# Designing a minibinder against the Rv1364c phosphatase domain

The target was the PPM-type phosphatase domain of the multidomain regulatory protein Rv1364c from Mycobacterium tuberculosis.

Target sequence: DIAAEYLVAAEDTAAGGDWFDALALGDRLVLVVGDVVGHGVEAAAVMSQLRTALRMQISAGYTVVEALEAVDRFHKQVPGSKSATMCVGSLDFTSGEFQYCTAGHPPPLLVTADASARYVEPTGAGPLGSGTGFPVRSEVLNIGDAILFYTDGLIERPGRPLEASTAEFADLAASIASGSGGFVLDAPARPIDRLCSDTLELLLRSTGYNDDVTLLAMQR

Starting binder sequence: MRVRVRLSPRQAREYFELIRALFGDVDPEREVELGRDGELDSIFPELGTYSEKLAEISDEELLRVARERGISPEKARRYLKIAIILMQGRLSDV

Predicted structure:
């Protein structure tokens, strides 16, 4: 199962450069969350070109590493793509193998079926154009485990230190997964939809948010 | 894939006006649902019919149409990004 939430900032501010993608390839699902510098039509064009390039590589059967290396080489032909960040993850639903790369992007949050949450380890890659390469790491997701990709707008909340906000996101997601703390409103039918919707609502209710927020999740 | 975009009532009205003006023969209201809390904040659109026209929109055309409707340049770009996100949120097999 997949869920995606996009929250539009309430103020009359420039739209952020975050984007996402999802590709189904047999028993595998590939998720992408990225952030491009800039806004407006120019940022949209950069987003579209990077998304298309990555789709072509993944669709052709290349690994996460190979696809990111190819997109990195391509970025030189896309003005404005330097310093774009991405997180790309591939989940094999049959084995539970999750391979991912955090290319200058925050690491995803793993929420287990028994309602614990932790951030996976960063993989050490910098953003596009940084010259770091794109090493991957693996996790095994059991049936019922969820992995949450997000953009910095979710954790960079107004008036909240980053470390505290990051910890609060994880704690709240785990609480909602356990069935506690999330039933102020009628829950959506699918557990992954409820996890995403309620976590965002409760996390952002007290502080608001300054930038657009993207949350993209899959559950084995 | 289902993509949810949360808009205030004002943002939703401006979004619909801009999208209708840019795309013409499409009713974007079919692709937006109202939220549960009295605000427009739970939207589940499928925008396949917009994809061809979206590729043809220039920044100049976007801003011209927005100006005619009293929508600021920043809001117009934001609404265009929302349309792009809703179209790009569709899961596709390869």
């Amino acid at each position: 199962d997949i869920a995606a939430e996009y929250l539009v900032a309430a103020e009359d501010t420039a739209a952020g450069g975050d984007w996402f993608d999802a590709l189904a390839l047999g028993d595998r699902l590939v998720l992408v969350v990225g952030d491009v510098v800039g806004h407006g039509v120019e940022a949209a064009a950069v987003m579209s070109q990077l998304r298309t390039a990555l789709r072509m590589q993944i669709s052709a059967g290349y690994t996460v590493v190979e696809a990111l290396e190819a997109v990195d080489r391509f970025h030189k032909q896309v003005p404005g793509s330097k310093s774009a960040t991405m997180c790309v993850g591939s989940l094999d639903f049959t084995s539970g193998e999750f391979q991912y790369c955090t290319a200058g992007h925050p690491p995803p949050l793993l929420v287990t079926a028994d309602a614990s949450a932790r951030y996976v380890e960063p993989t050490g890659a910098g953003p596009l154009g940084s010259g770091t390469g794109f090493p991957v790491r693996s996790e095994v997701l059991n049936i019922g485990d969820a992995i949450l990709f997000y953009t910095d707008g979710l954790i960079e909340r107004p008036g909240r230190p980053l470390e505290a906000s990051t910890a609060e996101f994880a704690d709240l997601a785990a609480s909602i997964a356990s069935g506690s703390g999330g039933f102020v409103l009628d829950a959506p039918a699918r557990p992954i939809d409820r996890l995403c919707s309620d976590t965002l609502e409760l996390l952002l209710r007290s502080t608001g948010y300054n930038d657009d927020v993207t949350l993209l999740a899959m559950q084995r | 894939m289902r993509v949810r975009v949360r808009l205030s009532p004002r943002q939703a009205r401006e979004y619909f006006e801009l999208i209708r003006a840019l795309f013409g023969d499409v009713d974007p209201e079919r692709e937006v649902e109202l939220g549960r809390d009295g605000e427009l904040d739970s939207i589940f659109p499928e925008l396949g019919t917009y994809s061809e026209k979206l590729a043809e929109i220039s920044d100049e055309e976007l801003l011209r149409v927005a100006r005619e409707r009293g929508i600021s340049p920043e809001k117009a770009r934001r609404y265009l990004k929302i349309a792009i996100i809703l179209m790009q949120g569709r899961l596709s097999d390869v």

Every structure and outcome here came from computed predictions, and no affinity was measured.

Trial 1. The replacements R4L, P9E and I84M changed the first strand, first helix and fifth helix of the starting binder, which had no reliable placement on the target. The variant came out ahead in the prediction and became the template, the design on which further edits were made. Leu4 formed backbone hydrogen bonds with target Ala4 and Tyr6 and rested against Glu5, while Glu9 and Met84 made no lasting contact. No single replacement could be credited.

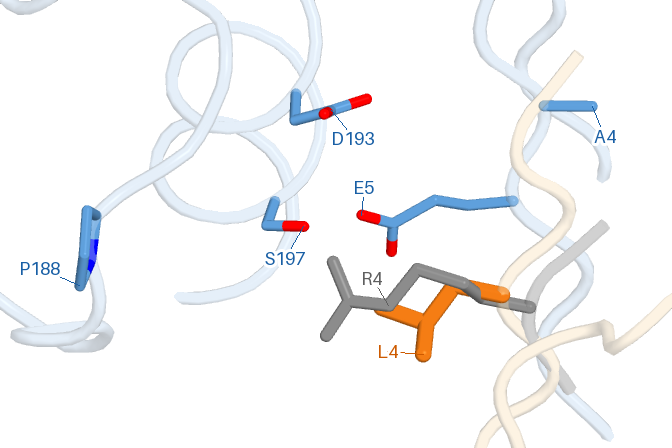
R4L, with the old side chain in gray, the new one in orange, and target Ala4, Glu5, Pro188, Asp193 and Ser197 in blue. Dashes in these pictures mark polar contacts in a single prediction; a bond that most other predictions lack is treated as absent in the text.

Trial 2. D93N removed a negative charge from a loop residue near the binder's C-terminus that had no stable partner. It was expected to help slightly and was carried forward. Asn93 only grazed target Ala24, but backbone hydrogen bonds appeared between binder Ser92 and that alanine, and between binder Arg6 and target Val8. The benefit may therefore have been indirect.

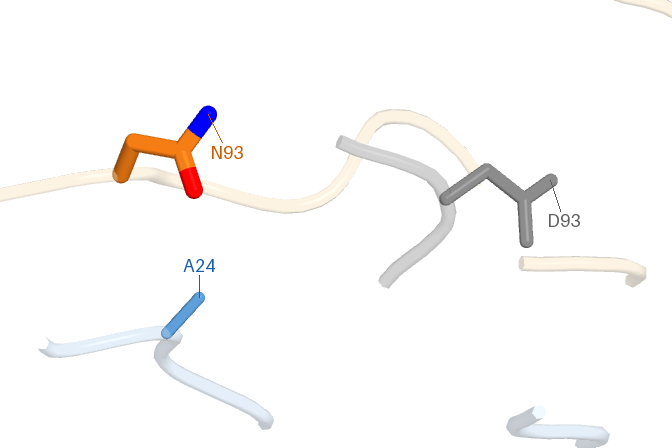
D93N beside target Ala24, with the old binder overlaid on the new pose.

Trial 3. Q88Y replaced a fifth-helix glutamine that lay against target Phe20 and hydrogen-bonded to its backbone. The change was predicted to be harmful and was dropped. The binder could no longer be placed with confidence, possibly because a rigid ring could not fit where the slimmer amide had reached the backbone.

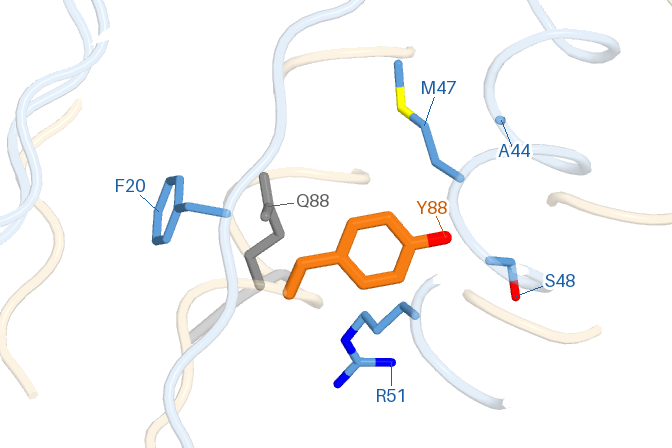
Q88Y with target Phe20, Ala44, Met47, Ser48 and Arg51, the old binder overlaid on the new pose.

Trial 4. L4R restored the original arginine where leucine paired with the backbone of target Ala4 and Tyr6 and touched Glu5. This was predicted to be harmless, though the template kept leucine. Arg4 preserved the pairing, which does not directly involve the side chain. That suggested the first trial's gain had not depended on leucine alone.

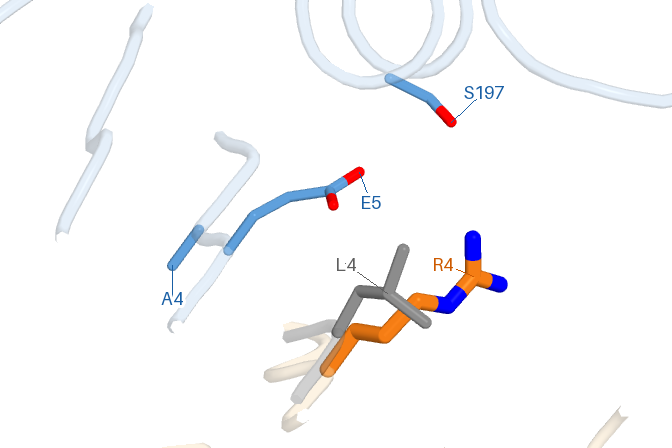
L4R near target Ala4, Glu5 and Ser197.

Trial 5. R2I, E74M and R78L came together. Binder Arg2 had paired with the backbone of target Ala4, and Glu74 had brushed target Asp12 and Ala14. Arg78, in the fifth helix, had leaned on target Val8 and Ala15, hydrogen-bonded to Thr13 and Ala14, and formed a salt bridge with Asp212. The variant came out far behind in the prediction, with no dependable binding position. Losing Arg78's polar network was a plausible cause, although it was not tested separately.

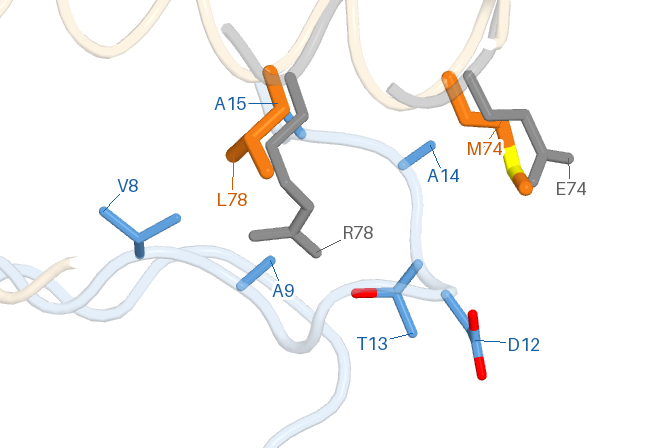
R78L and E74M with target Val8, Ala9, Asp12, Thr13, Ala14 and Ala15, the old binder overlaid on the new pose.

Trial 6. Q11Y, R78Y and S92Y put tyrosines at Arg78 and two other sites. Binder Gln11 had touched target Glu11, while Ser92 had hydrogen-bonded to target Ala24 and Arg55. The set was predicted to be severely damaging, and no convincing complex emerged. Tyrosine cannot reproduce arginine's charge or spread of hydrogen bond donors, so suspicion again fell on position 78.

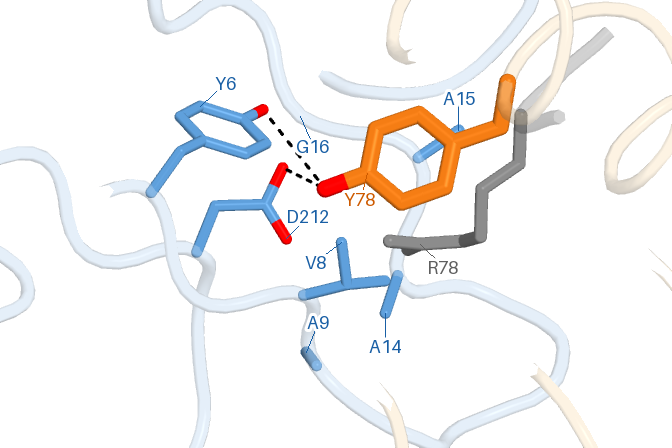
R78Y among target Tyr6, Val8, Ala9, Ala14, Ala15, Gly16 and Asp212.

Trial 7. K81F replaced a fifth-helix lysine that contacted target Tyr6 and Met47, hydrogen-bonded to Tyr6 and the backbone of Gly16 and Asp18, and formed a salt bridge with Asp18. It was predicted to be tolerated but was not adopted. Phe81 settled against target Tyr6, Asp18, Trp19 and Met47, and this aromatic packing may have offset the lost polar bonds.

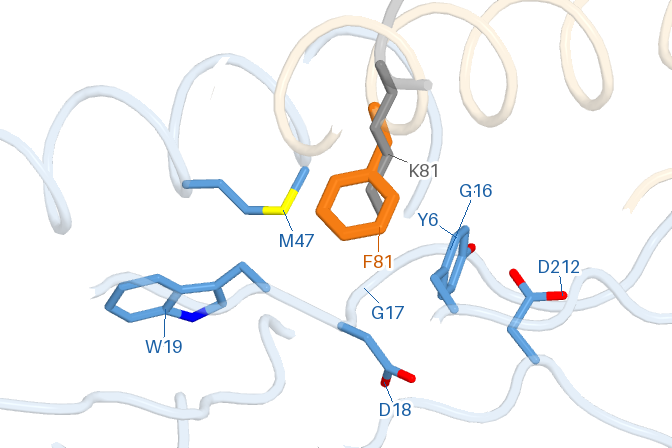
K81F with target Tyr6, Gly16, Gly17, Asp18, Trp19, Met47 and Asp212.

Trial 8. V5I, R77M and S92F altered a strand valine on target Tyr6, a helical arginine on target Val41, and the loop serine bonded to target Ala24 and Arg55. The variant came out level in the prediction, leaving the template unchanged. Ile5 kept its partner, Met77 added target Ala44, and Phe92 covered target Ile2, Ala22, Leu23, Ala24 and Leu29. The extra nonpolar contact perhaps only balanced the hydrogen bonds lost at binder positions 92 and 78.

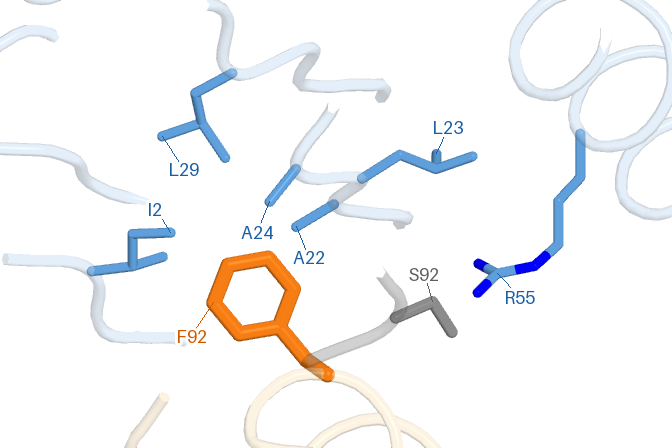
S92F with target Ile2, Ala22, Leu23, Ala24, Leu29 and Arg55.

Trial 9. I82V trimmed one carbon from a fifth-helix residue that sat against target Val8. The replacement was expected to enhance affinity slightly and entered the template. Val82 made only glancing contact with target Tyr6 and Val8. A smaller side chain may have eased the helix's fit, but the contacts did not explain the gain.

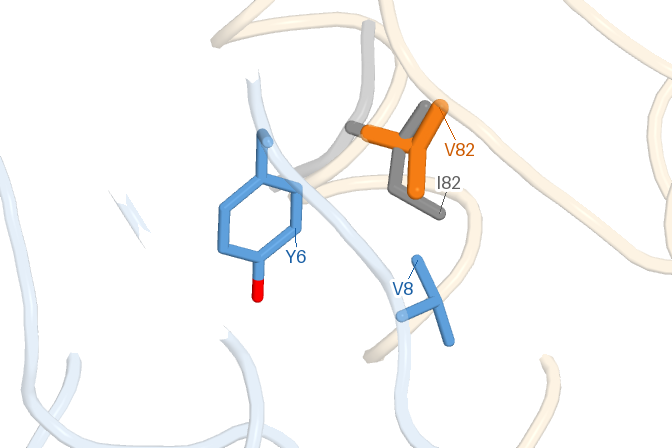
I82V beside target Tyr6 and Val8.

Trial 10. M1W, R78I and V94R changed both ends of the binder and the arginine that bridged to target Asp212. Met1 had rested on target Ile2 and Ala22, and Val94 on target Leu25 and Ser59. The combination was expected to hurt and was discarded. Trp1 additionally reached target Ala4, Phe20 and Leu216, but Arg94 found no stable partner. Ile78 touched target Val8, Ala14 and Ala15 without any of arginine's polar bonds. These losses probably outweighed the broader packing at position 1.

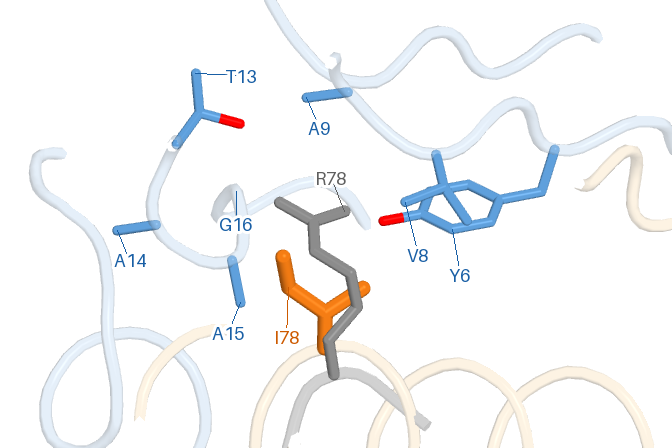
R78I among target Tyr6, Val8, Ala9, Thr13, Ala14, Ala15 and Gly16.

Trial 11. M1F alone replaced the methionine lying on target Ile2 and Ala22. Predicted affinity stayed about the same, and the template kept methionine. Phe1 extended the contact to target Ala4 and Phe20, so this nonpolar patch seemed to accept a ring without rewarding it.

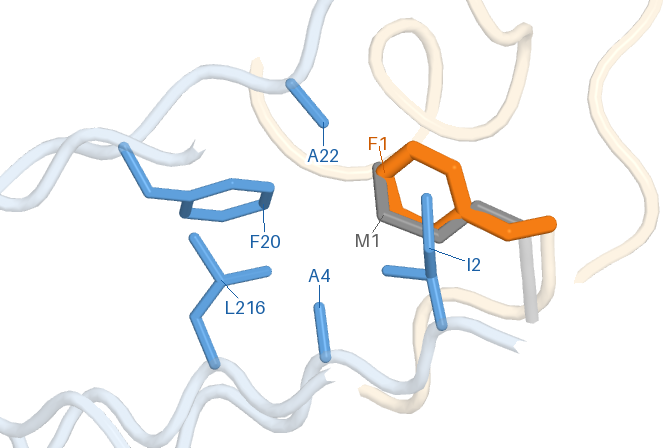
M1F with target Ile2, Ala4, Phe20, Ala22 and Leu216.

Trial 12. M1F was combined with L4T and L91I. Binder Leu4 had paired with the target's strand, while Leu91, in the fifth helix, had shared target Ile2 and Ala22 with Met1 and also touched target Ala24. This design came out behind in the prediction. Phe1 packed as in the previous trial and Thr4 kept leucine's contacts, but Ile91 lost its hold on the target. Since M1F alone had been neutral, the other replacements were likelier causes, perhaps because β-branched isoleucine fitted the helix less well.

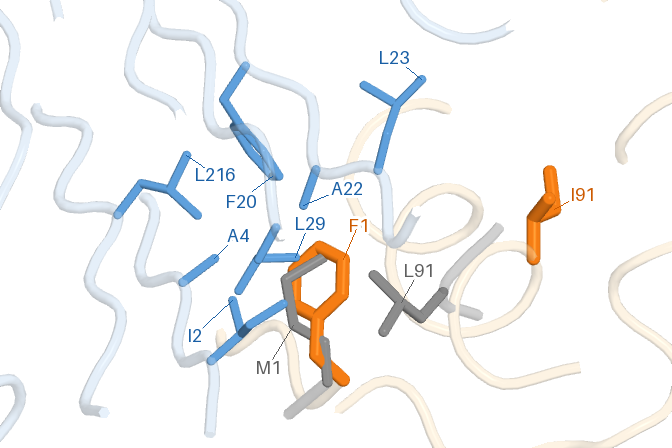
M1F and L91I with target Ile2, Ala4, Phe20, Ala22, Leu23, Leu29 and Leu216.

Trial 13. K81F was tried on the template that now carried Val82, where Lys81 still bonded to target Tyr6, Gly16 and Asp18. Here it was expected to reduce affinity, and lysine stayed. Phe81 lay against target Tyr6, Gly16, Gly17, Asp18 and Met47, but binder Leu4 and Arg6 lost backbone bonds to the target's strand. With valine next door, the ring may have seated the binder differently, showing how a replacement's effect can depend on its neighbors.

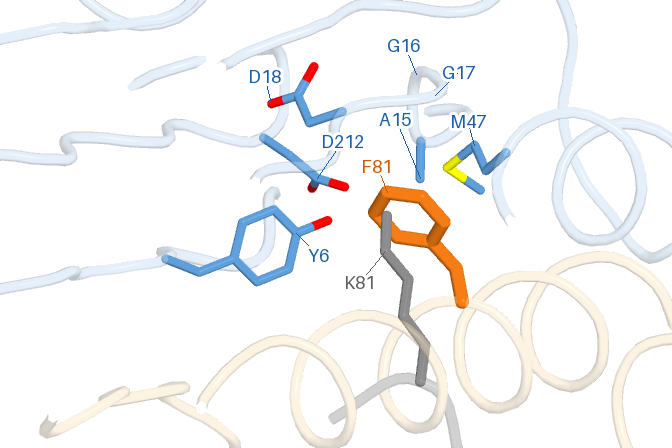
K81F with target Tyr6, Ala15, Gly16, Gly17, Asp18, Met47 and Asp212.

Trial 14. Q88M exchanged the glutamine bonded to the backbone of target Phe20 for a nonpolar residue of similar size. It was predicted to be damaging and was set aside. Met88 touched target Trp19 and Phe20 but made no such hydrogen bond. With both tyrosine and methionine falling behind, the missing amide looked a better explanation than bulk alone.

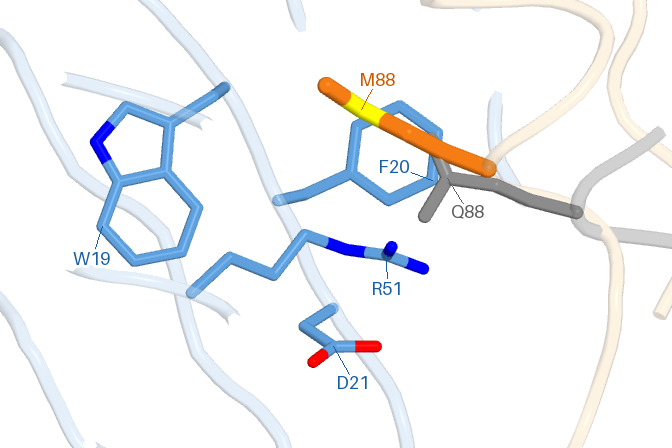
Q88M near target Trp19, Phe20, Asp21 and Arg51.

Trial 15. R10Y replaced a first-helix arginine that had no consistent target contact. The change was predicted to be harmless and was not carried forward. Tyr10 leaned on target Glu11, but contact with this charged loop residue apparently added little.

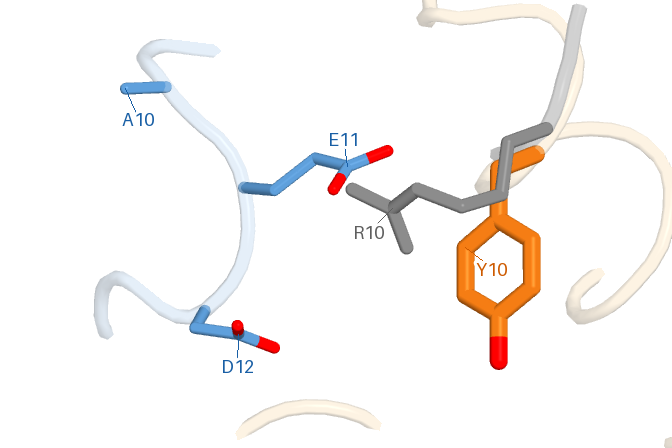
R10Y beside target Ala10, Glu11 and Asp12.

Trial 16. R2I, now on its own, replaced the loop arginine that paired with the backbone of target Ala4 and formed a salt bridge with Asp193. The variant came out behind the template in the prediction. Binder Ile2 lost both interactions and merely skimmed target Ala4, while binder Leu91 also lost its packing. A nonpolar side chain probably suited this spot beside an aspartate poorly.

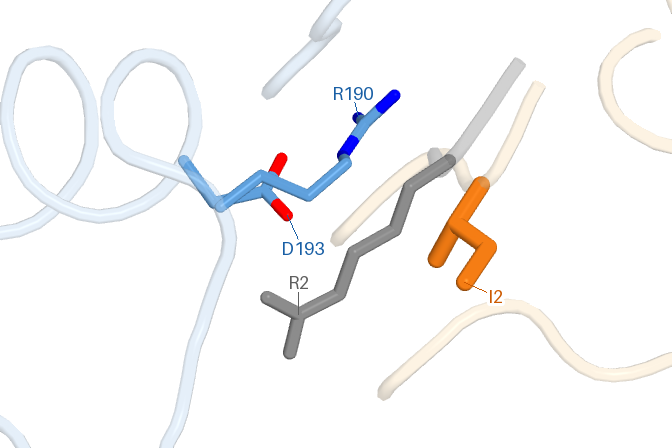
R2I near target Arg190 and Asp193.

Trial 17. R2M, R78Y and I85W replaced the arginines bridging to target Asp193 and Asp212, along with a fifth-helix isoleucine nestled against target Tyr6 and Phe20. Together they were expected to hurt greatly, and the binder's placement became uncertain. Lost charge pairing and crowding by tryptophan were both possible causes. Every variant lacking Arg78 had fallen behind, though always with other replacements present.

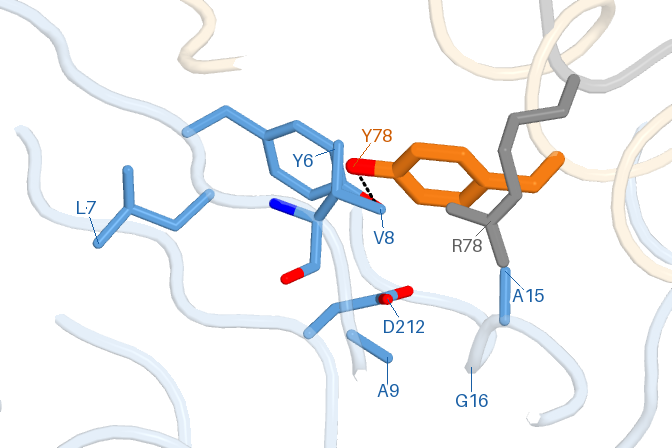
R78Y with target Tyr6, Leu7, Val8, Ala9, Ala15, Gly16 and Asp212.

Trial 18. R2S, L4V and V94A shortened the arginine by target Asp193, the strand leucine by target Glu5, and the terminal valine on target Leu25 and Ser59. The set was predicted to be tolerated, and the template stood. Ser2 paired with the backbone of target Ile2 and Ala4 and hydrogen-bonded to Arg190 and Asp193. Val4 maintained the strand contacts, while Ala94 had no lasting partner. The contrast with R2I suggested that position 2 needed polarity more than a positive charge.

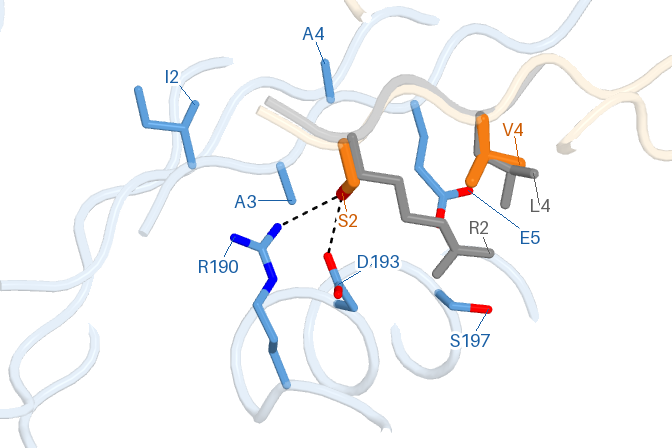
R2S and L4V with target Ile2, Ala3, Ala4, Glu5, Arg190, Asp193 and Ser197.

Trial 19. E39I, K53R and R69K changed residues in the binder's second strand, third helix and fourth helix, none in regular contact with the target. The combination was predicted to be strongly advantageous and became the template. Ile39 only brushed target Val184, and Arg53 and Lys69 made no stable contact. Elsewhere, binder Leu4 reached target Leu185 and binder Arg36 formed a salt bridge with target Asp186, although binder Leu91 lost its packing. Removing a negative charge near that target loop may have helped, but these modest contact changes did not fully explain so large a gain, and no replacement was tested alone.

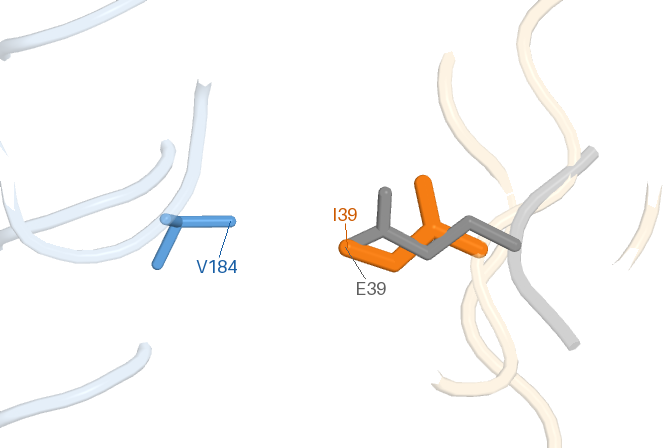
E39I beside target Val184.

The design from trial 19 was the best overall, far ahead of the start in the prediction. It carried R4L, P9E, E39I, K53R, R69K, I82V, I84M and D93N.

Final binder sequence: MRVLVRLSERQAREYFELIRALFGDVDPEREVELGRDGILDSIFPELGTYSERLAEISDEELLRVAREKGISPEKARRYLKVAMILMQGRLSNV

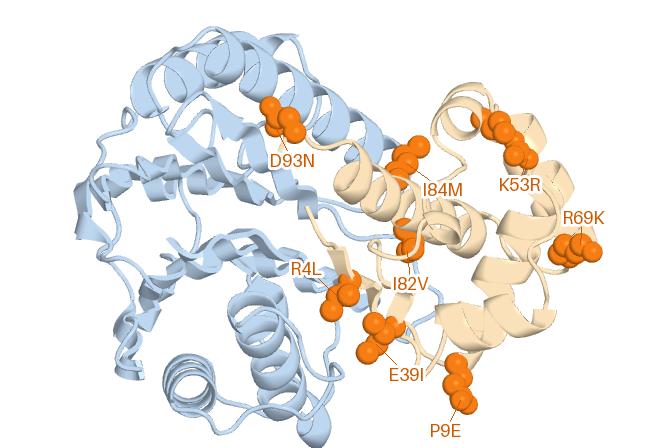
The final complex, with the target in pale blue, the binder in pale orange, and side chains that differ from the start as orange spheres.

The predictions favored a binder whose N-terminal segment paired with the target's strand, using the backbones of binder positions 2, 4 and 6 against target Ala4, Tyr6 and Val8. Position 4 accepted leucine, arginine or, alongside other changes, valine. Position 2 appeared to need a polar side chain able to reach target Asp193. In the final model, binder Arg6 formed salt bridges with target Glu5 and Glu201, binder Arg10 and Lys75 with target Asp12, and binder Arg36 with target Asp186.

The binder's fifth helix carried much of the remaining interface. There the predictions favored arginine at 78 for target Thr13, Ala14 and Asp212, and glutamine at 88 for the backbone of target Phe20. Lysine at 81, facing target Asp18, was more dependable than phenylalanine. Valine was slightly preferred at 82, and isoleucine at 85 covered target Tyr6 and Phe20. At the binder's ends, nonpolar Met1 and Val94 shared the patch around target Ile2 and Ala22.

The main thing to avoid, on these predictions, was trading the polar side chains at binder positions 2, 78 and 88 for nonpolar or aromatic ones. No variant with an added aromatic ring came out ahead, even when it touched more of the target. The favored designs kept those polar anchors and made modest changes around them.